# Designing a nanobody against chloroplast translation initiation factor IF-1

Target, chloroplastic IF-1 from Magnoliopsida: MKEQKWIHEGLITESLPNGMFRVRLDNENMILGYVSGRIRRSFIRILPGDRVKIEVSRYDSTKGRIIYRIRNKDSNN

Starting nanobody, numbered sequentially along its chain: EVQLVESGGGTVQPGGSLRLSCEVSGTTVSRAASGWDRQAPGKQRELVATIFRDGDIFYADSVKGRFAISRDKDKNTVYLEMNNLKPEDTAVYYCDVLYFSRSSGRRKFSWGQGTQVTVSS

Co-folded model of the target and the binder:
Amino acid sequence: MKEQKWIHEGLITESLPNGMFRVRLDNENMILGYVSGRIRRSFIRILPGDRVKIEVSRYDSTKGRIIYRIRNKDSNN
Amino acid sequence: EVQLVESGGGTVQPGGSLRLSCEVSGTTVSRAASGWDRQAPGKQRELVATIFRDGDIFYADSVKGRFAISRDKDKNTVYLEMNNLKPEDTAVYYCDVLYFSRSSGRRKFSWGQGTQVTVSS
């Protein structure tokens, strides 16, 4: 039914002001990402080099909402 | 490939207006996300405005209400109207596009060479 097909992982390549970022998805496509209100309210700082989960717009694949900062842990590199 | 040619920069007094233009070739602006970045000396590049493929528009808080981004599909051109300019708007302004590159098979960004905007009394 509704799956995570619109949720991608990617790397923050450039931090822009006002909660905007250039993101390289794991499929090598670039996208313009913006932080969700939840991330903004939690004061999570996103920096170049961070990995994120981003919900790509179903109607415009050039934009997406950053919903989660992936913490580097014992998962994968 | 994709080429971006900016124009419309210059020197104006505070409170003045300028209109920047970016002629795009090699891709169609209606199928891309387009925007303007700026970089002042010694500062990080900042996104000023974006018009997404679906027509949604984003502005940086520092320019909201003073700047207006638009595009003309027939001329394949992106514009930035800048009103009530302030000394802190002084920067090199770069046009950017996020488009699908057929040669690389992926979506990527491209930038122009930039056009200088100087606001001085």

All structures and binding outcomes here are computed predictions, with no laboratory measurement behind them.

## Variant 1

In the binder's CDR2, F52 rests against target L32 and K63, while R53 touches target D60 and makes a backbone hydrogen bond to it. What follows from changing F to W at position 52 and R to Q at position 53?

Prediction: Predicted affinity increases, and both changes are carried forward. W52 keeps the old contacts and adds target M20 and T62, while Q53 still holds D60. The larger ring probably covers more surface, though neither change is tested alone.

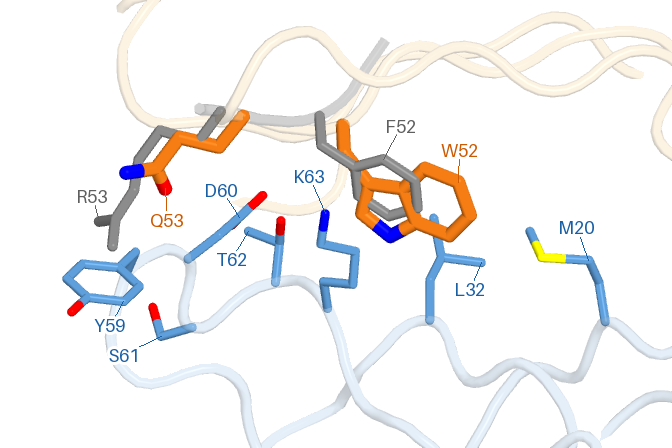
F to W at position 52 and R to Q at position 53 near target M20, L32, D60, T62 and K63, with old side chains gray, new ones orange and target residues blue. Each close-up shows one of several predicted models, with close polar atoms joined by dashes; the text goes by what most predictions agree on, which may be fewer bonds.

## Variant 2

Binder A33 in CDR1 touches target T62, and L98 in CDR3 lies against target M30, I31 and T62. How does the design fare with A to G at position 33 and L to F at position 98?

Prediction: The pair is predicted to be severely damaging and is dropped. No reliable complex emerges. Glycine may loosen the loop, or phenylalanine may crowd the interface, but their effects cannot be separated.

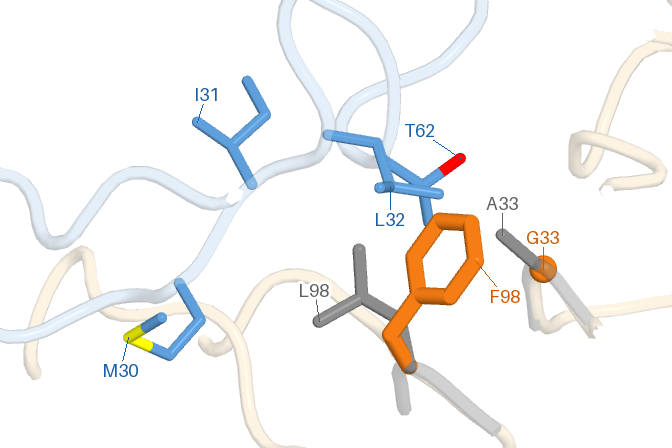
A to G at position 33 and L to F at position 98, with target M30, I31, L32 and T62.

## Variant 3

The ring of binder F58, in CDR2, meets target P17, N18 and M20. What does F to S at position 58 do?

Prediction: Predicted affinity decreases sharply, so F58 stays. The binder's placement becomes uncertain. Serine is probably too small and polar to cover the proline and methionine.

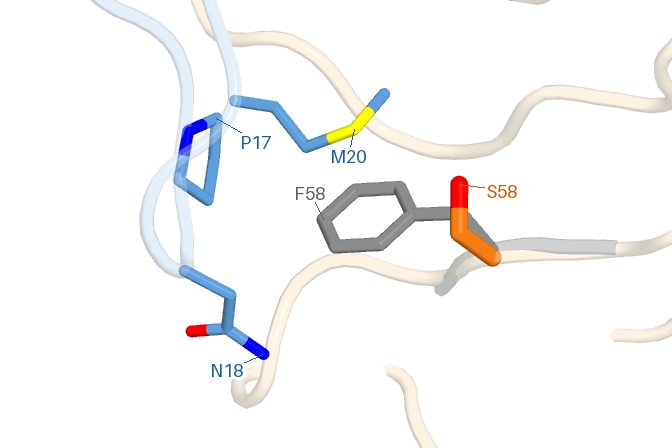
F to S at position 58, with target P17, N18 and M20.

## Variant 4

Binder R107 in CDR3 lies along target N29, S61 and T62. It hydrogen bonds to S61 and makes backbone hydrogen bonds with N29 and M30. What happens with R to T at position 107?

Prediction: A large decrease in predicted affinity rules the change out, and the bound arrangement is unresolved. Short, branched threonine may fail to reach target S61 and may disturb the backbone pairing.

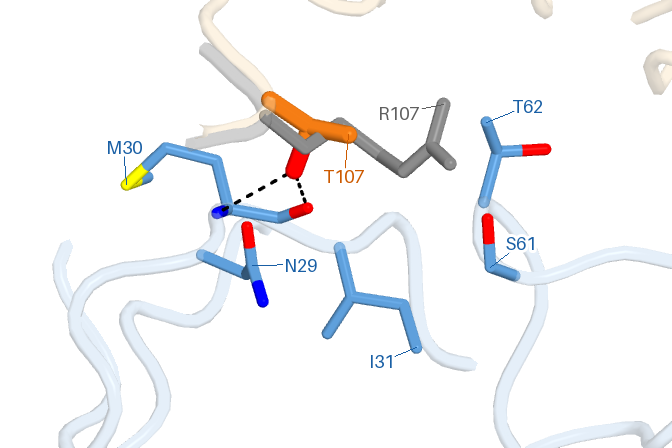
R to T at position 107, with target N29, M30, I31, S61 and T62.

## Variant 5

Binder A33 meets target T62 with only a methyl group for a side chain. What is the effect of A to L at position 33?

Prediction: Leucine is predicted to be highly damaging, and alanine remains. There is no dependable structure to inspect, but the space beside target T62 may be too tight for leucine.

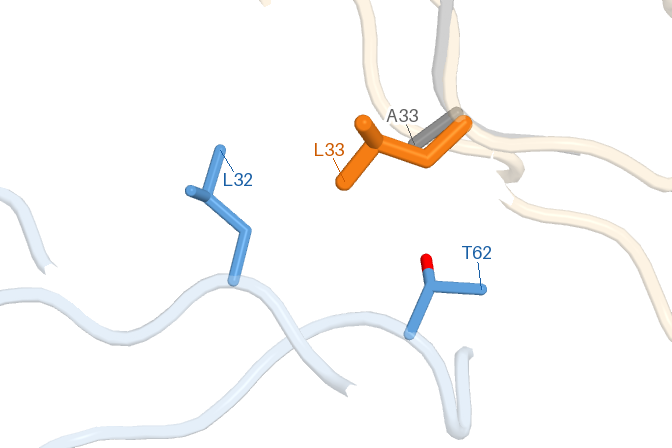
A to L at position 33, with target L32 and T62.

## Variant 6

Binder R107 uses its backbone to bond with target N29 and M30, and also contacts S61 and T62. What comes of R to G at position 107?

Prediction: Predicted affinity decreases steeply, and R107 is retained. The variant has no clear binding mode. Glycine could in principle make the same backbone bonds, which suggests that arginine's side chain matters, through its own contacts or by steadying the loop.

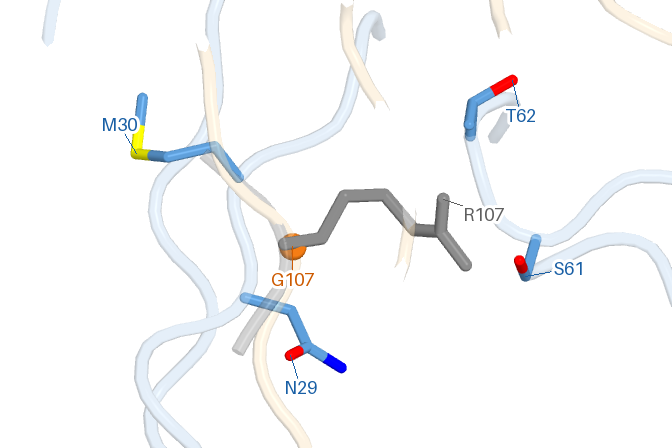
R to G at position 107, with target N29, M30, S61 and T62.

## Variant 7

Binder F58 sits against target P17, N18 and M20. How does F to Y at position 58, which adds a hydroxyl to the ring, affect the design?

Prediction: The change is predicted to be damaging and is set aside. Y58 keeps target N18 and M20 but leaves P17, and binder D61 loses its hydrogen bond to N18. Binder E46 now reaches P17, and binder F109 reaches target I31. Accommodating the hydroxyl may unsettle the arrangement around N18.

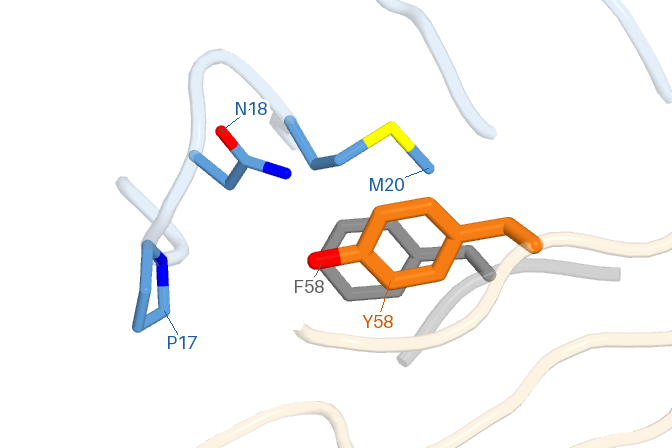
F to Y at position 58, with target P17, N18 and M20.

## Variant 8

Binder L98 nestles among target M30, I31 and T62. What results from L to S at position 98?

Prediction: Predicted affinity decreases greatly, so leucine stays. The complex cannot be modelled reliably. A small polar residue would probably leave the nonpolar methionine and isoleucine poorly covered.

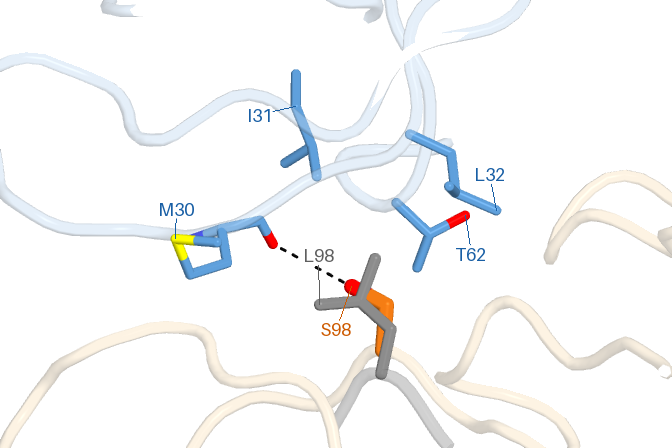
L to S at position 98, with target M30, I31, L32 and T62.

## Variant 9

In the best design so far, D96 of CDR3 only grazes target R22. What does D to W at position 96 bring?

Prediction: Tryptophan is predicted to be tolerated, with no clear gain, so D96 is kept. W96 contacts target L32. Binder E46 and L47 pick up target P17 and M20 respectively, while binder F58 loses P17. The new packing may simply balance what is given up.

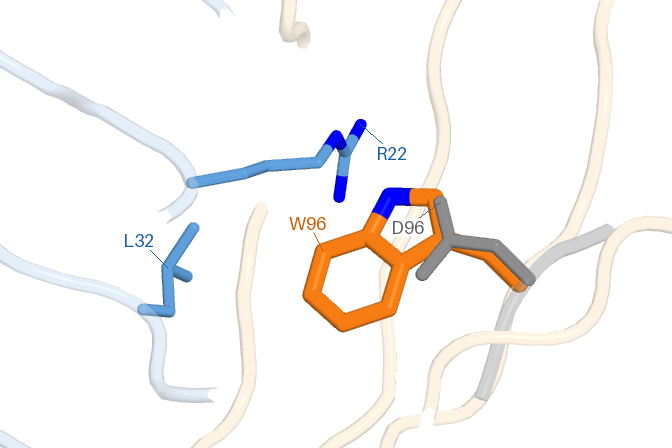
D to W at position 96, with target R22 and L32.

## Variant 10

Binder D54 in CDR2 forms a salt bridge with target K63. It also touches target D60 and makes a backbone hydrogen bond to it, bringing like charges close. What happens with D to Y at position 54?

Prediction: This change is predicted to be very damaging and is discarded. No trustworthy placement is found. Tyrosine removes the charge repulsion, but its bulky ring may not fit here.

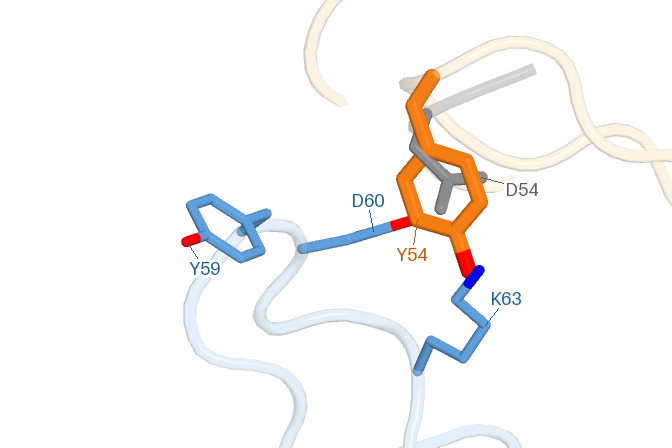
D to Y at position 54, with target Y59, D60 and K63.

## Variant 11

Binder F109 in CDR3 covers target R22, M30 and L32. How does the design respond to F to W at position 109?

Prediction: Predicted affinity increases greatly, making this the best design so far. W109 keeps those contacts and adds target I31, although binder W111 loses touch with R22. The broader ring probably fills this largely nonpolar strand surface more completely.

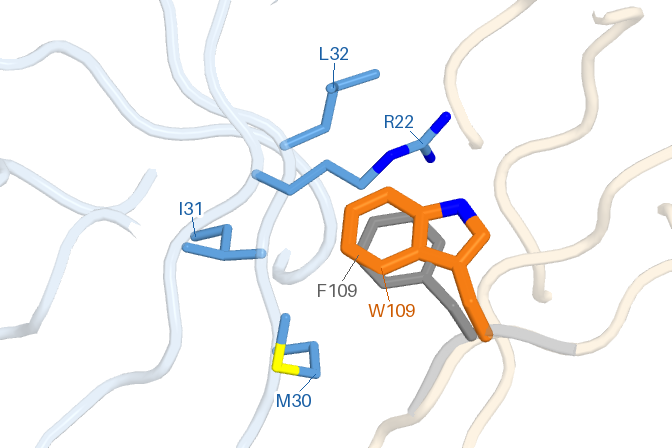
F to W at position 109, with target R22, M30, I31 and L32.

## Variant 12

Binder L98 touches target T62 and now shares target M30 and I31 with binder W109. What follows from L to R at position 98?

Prediction: Arginine brings a steep decrease in predicted affinity and is not adopted. The binding geometry is uncertain, but burying a long, charged side chain among nonpolar neighbours is likely to be costly.

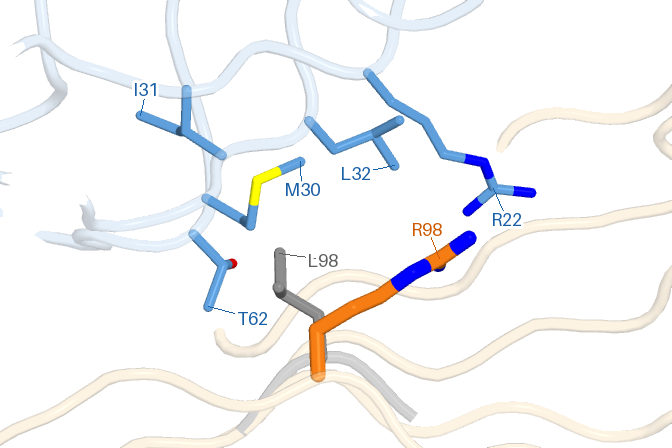
L to R at position 98, with target R22, M30, I31, L32 and T62.

## Variant 13

Binder A32 in CDR1 makes only glancing contact with target T62. What is the effect of A to L at position 32?

Prediction: Predicted affinity decreases sharply, and A32 stays. L32 finds no consistent partner on the target. The contacts do not explain so large a loss, though the added bulk might reshape CDR1.

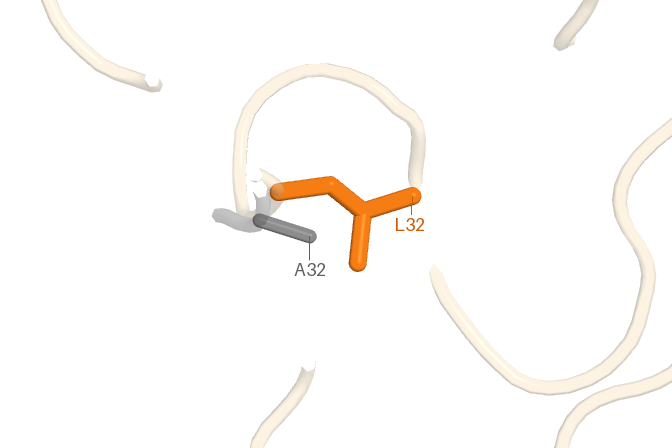
A to L at position 32, with no target residue near enough to be drawn.

## Variant 14

Binder A32 brushes target T62, and T50 in CDR2 leans on target L32. What do A to V at position 32 and T to R at position 50 do together?

Prediction: The combination is predicted to be severely damaging, and neither change is kept. No convincing complex is obtained. Valine could distort CDR1, or arginine could crowd target L32 and repel target R22, so the cause remains open.

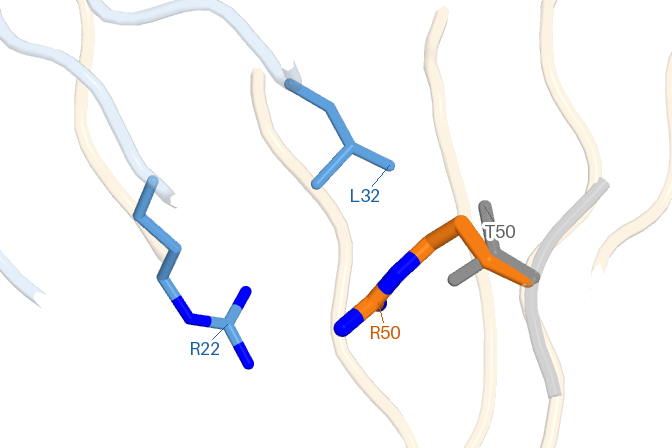
T to R at position 50, with target R22 and L32.

## Variant 15

In CDR3, L98 contacts target M30, I31 and T62, while K108 just reaches M30. What comes of L to H at position 98 with K to L at position 108?

Prediction: Predicted affinity decreases by a wide margin, and both changes are dropped. The interface is poorly defined. Histidine's polarity would fit the other losses at position 98, but the change at 108 may contribute.

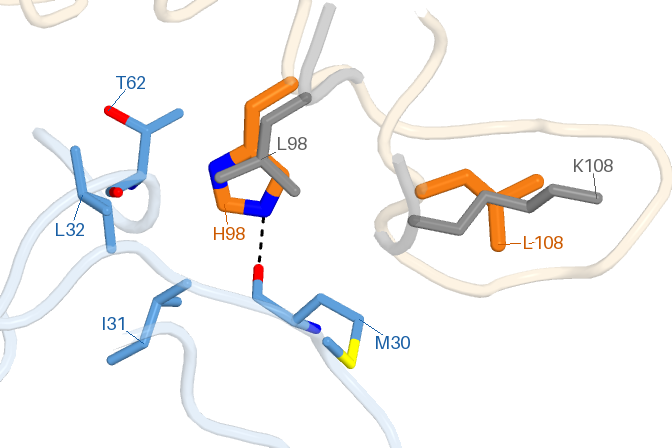
L to H at position 98 and K to L at position 108, with target M30, I31, L32 and T62.

## Variant 16

Binder F58 spans target P17, N18 and M20. How does F to L at position 58, which keeps the side chain nonpolar, turn out?

Prediction: Predicted affinity decreases, so phenylalanine remains. L58 touches only target M20. Binder T50 gains contact with M20, and binder Y59 makes a backbone hydrogen bond to target N18. Leucine seems to replace only part of what the flat ring provides.

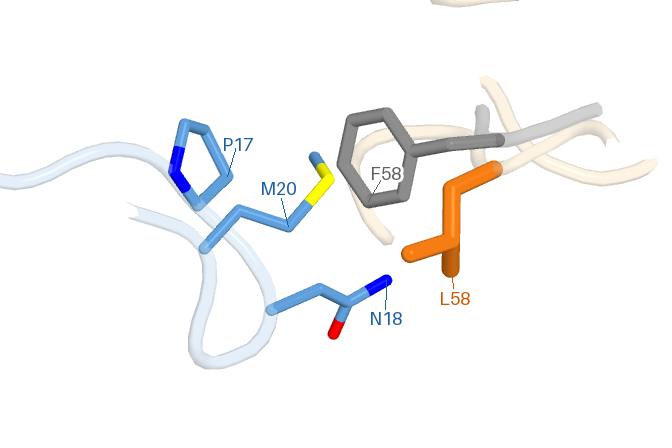
F to L at position 58, with target P17, N18 and M20.

## Variant 17

Binder D54 pairs with target K63 and makes a backbone hydrogen bond to the similarly charged target D60. What happens when D to E at position 54 lengthens the side chain?

Prediction: Glutamate is predicted to be advantageous and joins the best design so far. E54 still touches and bonds to D60, but both the close approach of like charges and the K63 salt bridge disappear. Binder Q53 shifts its packing from target D60 to T62, binder E46 replaces F58 against target P17, and binder D61 adds a backbone hydrogen bond to target N18. Reduced repulsion and these adjustments may outweigh the lost bridge.

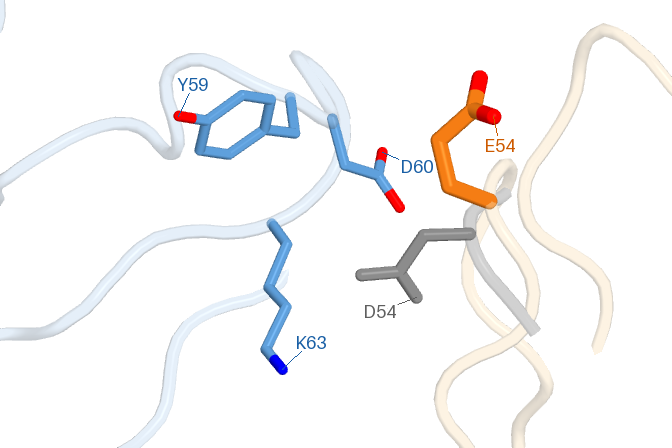
D to E at position 54, with target Y59, D60 and K63.

## Variant 18

Binder D56 in CDR2 forms a salt bridge with target K63. What does D to E at position 56 do?

Prediction: The change is predicted to be highly damaging, and D56 stays. The binder cannot be placed with confidence. Since the charge is unchanged, this site probably depends on aspartate's shorter reach.

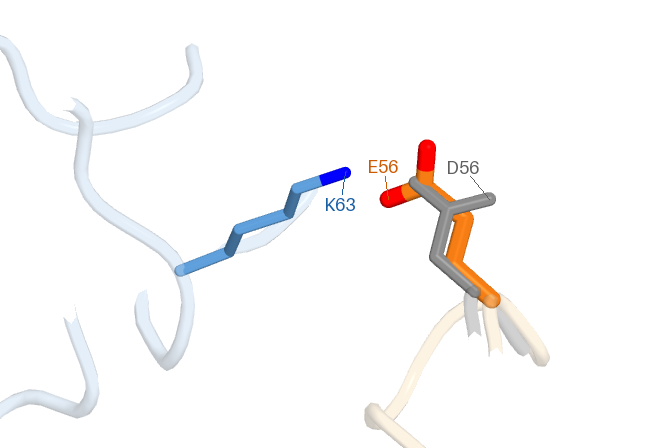
D to E at position 56, with target K63.

## Variant 19

Binder R106 in CDR3 lies against target E28 and forms a salt bridge with it. What results from R to H at position 106?

Prediction: Predicted affinity is essentially unchanged, and R106 is retained. H106 touches target E28 and N29 and hydrogen bonds to the E28 backbone, which may compensate for the missing salt bridge.

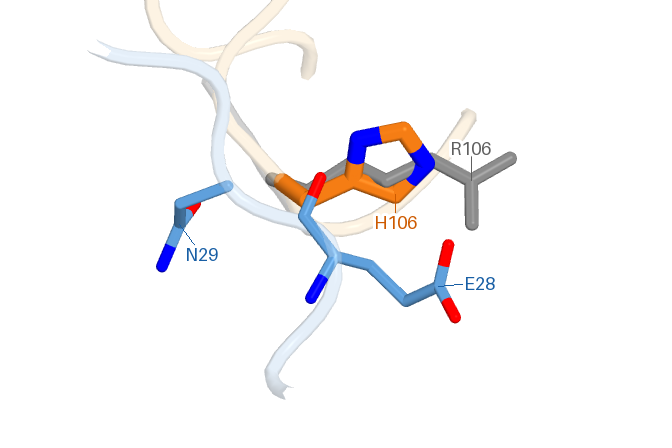
R to H at position 106, with target E28 and N29.

## What this target wants from a binder

The best design overall is variant 17, with predicted affinity far above that of the start. It carries F to W at position 52, R to Q at position 53, D to E at position 54 and F to W at position 109.

Final sequence: EVQLVESGGGTVQPGGSLRLSCEVSGTTVSRAASGWDRQAPGKQRELVATIWQEGDIFYADSVKGRFAISRDKDKNTVYLEMNNLKPEDTAVYYCDVLYFSRSSGRRKWSWGQGTQVTVSS

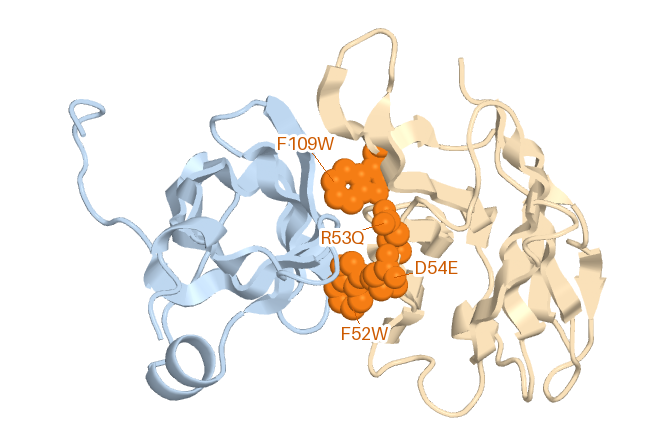
The final complex, with the target pale blue, the binder pale orange and side chains that differ from the start as orange spheres.

The predictions favor broad nonpolar coverage of the target's strands around M20, M30, I31 and L32. On the binder, that means tryptophan at 109, tryptophan at 52 (tested only with Q53), leucine at 98, and phenylalanine at 58 in preference to tyrosine, leucine or serine.

Around this core, they favor well-fitted polar residues: binder R107 along target N29, M30 and S61, binder D56 paired with target K63, and binder E54 beside target D60. Binder positions 96 and 106 appear more forgiving, each tolerating the one replacement tried.

The predictions argue against bulk at binder positions 32 and 33, polar or charged residues at 98, tyrosine at 54 and short side chains at 107. Even a conservative change depends on its setting: lengthening aspartate to glutamate is favored at 54 and strongly disfavored at 56.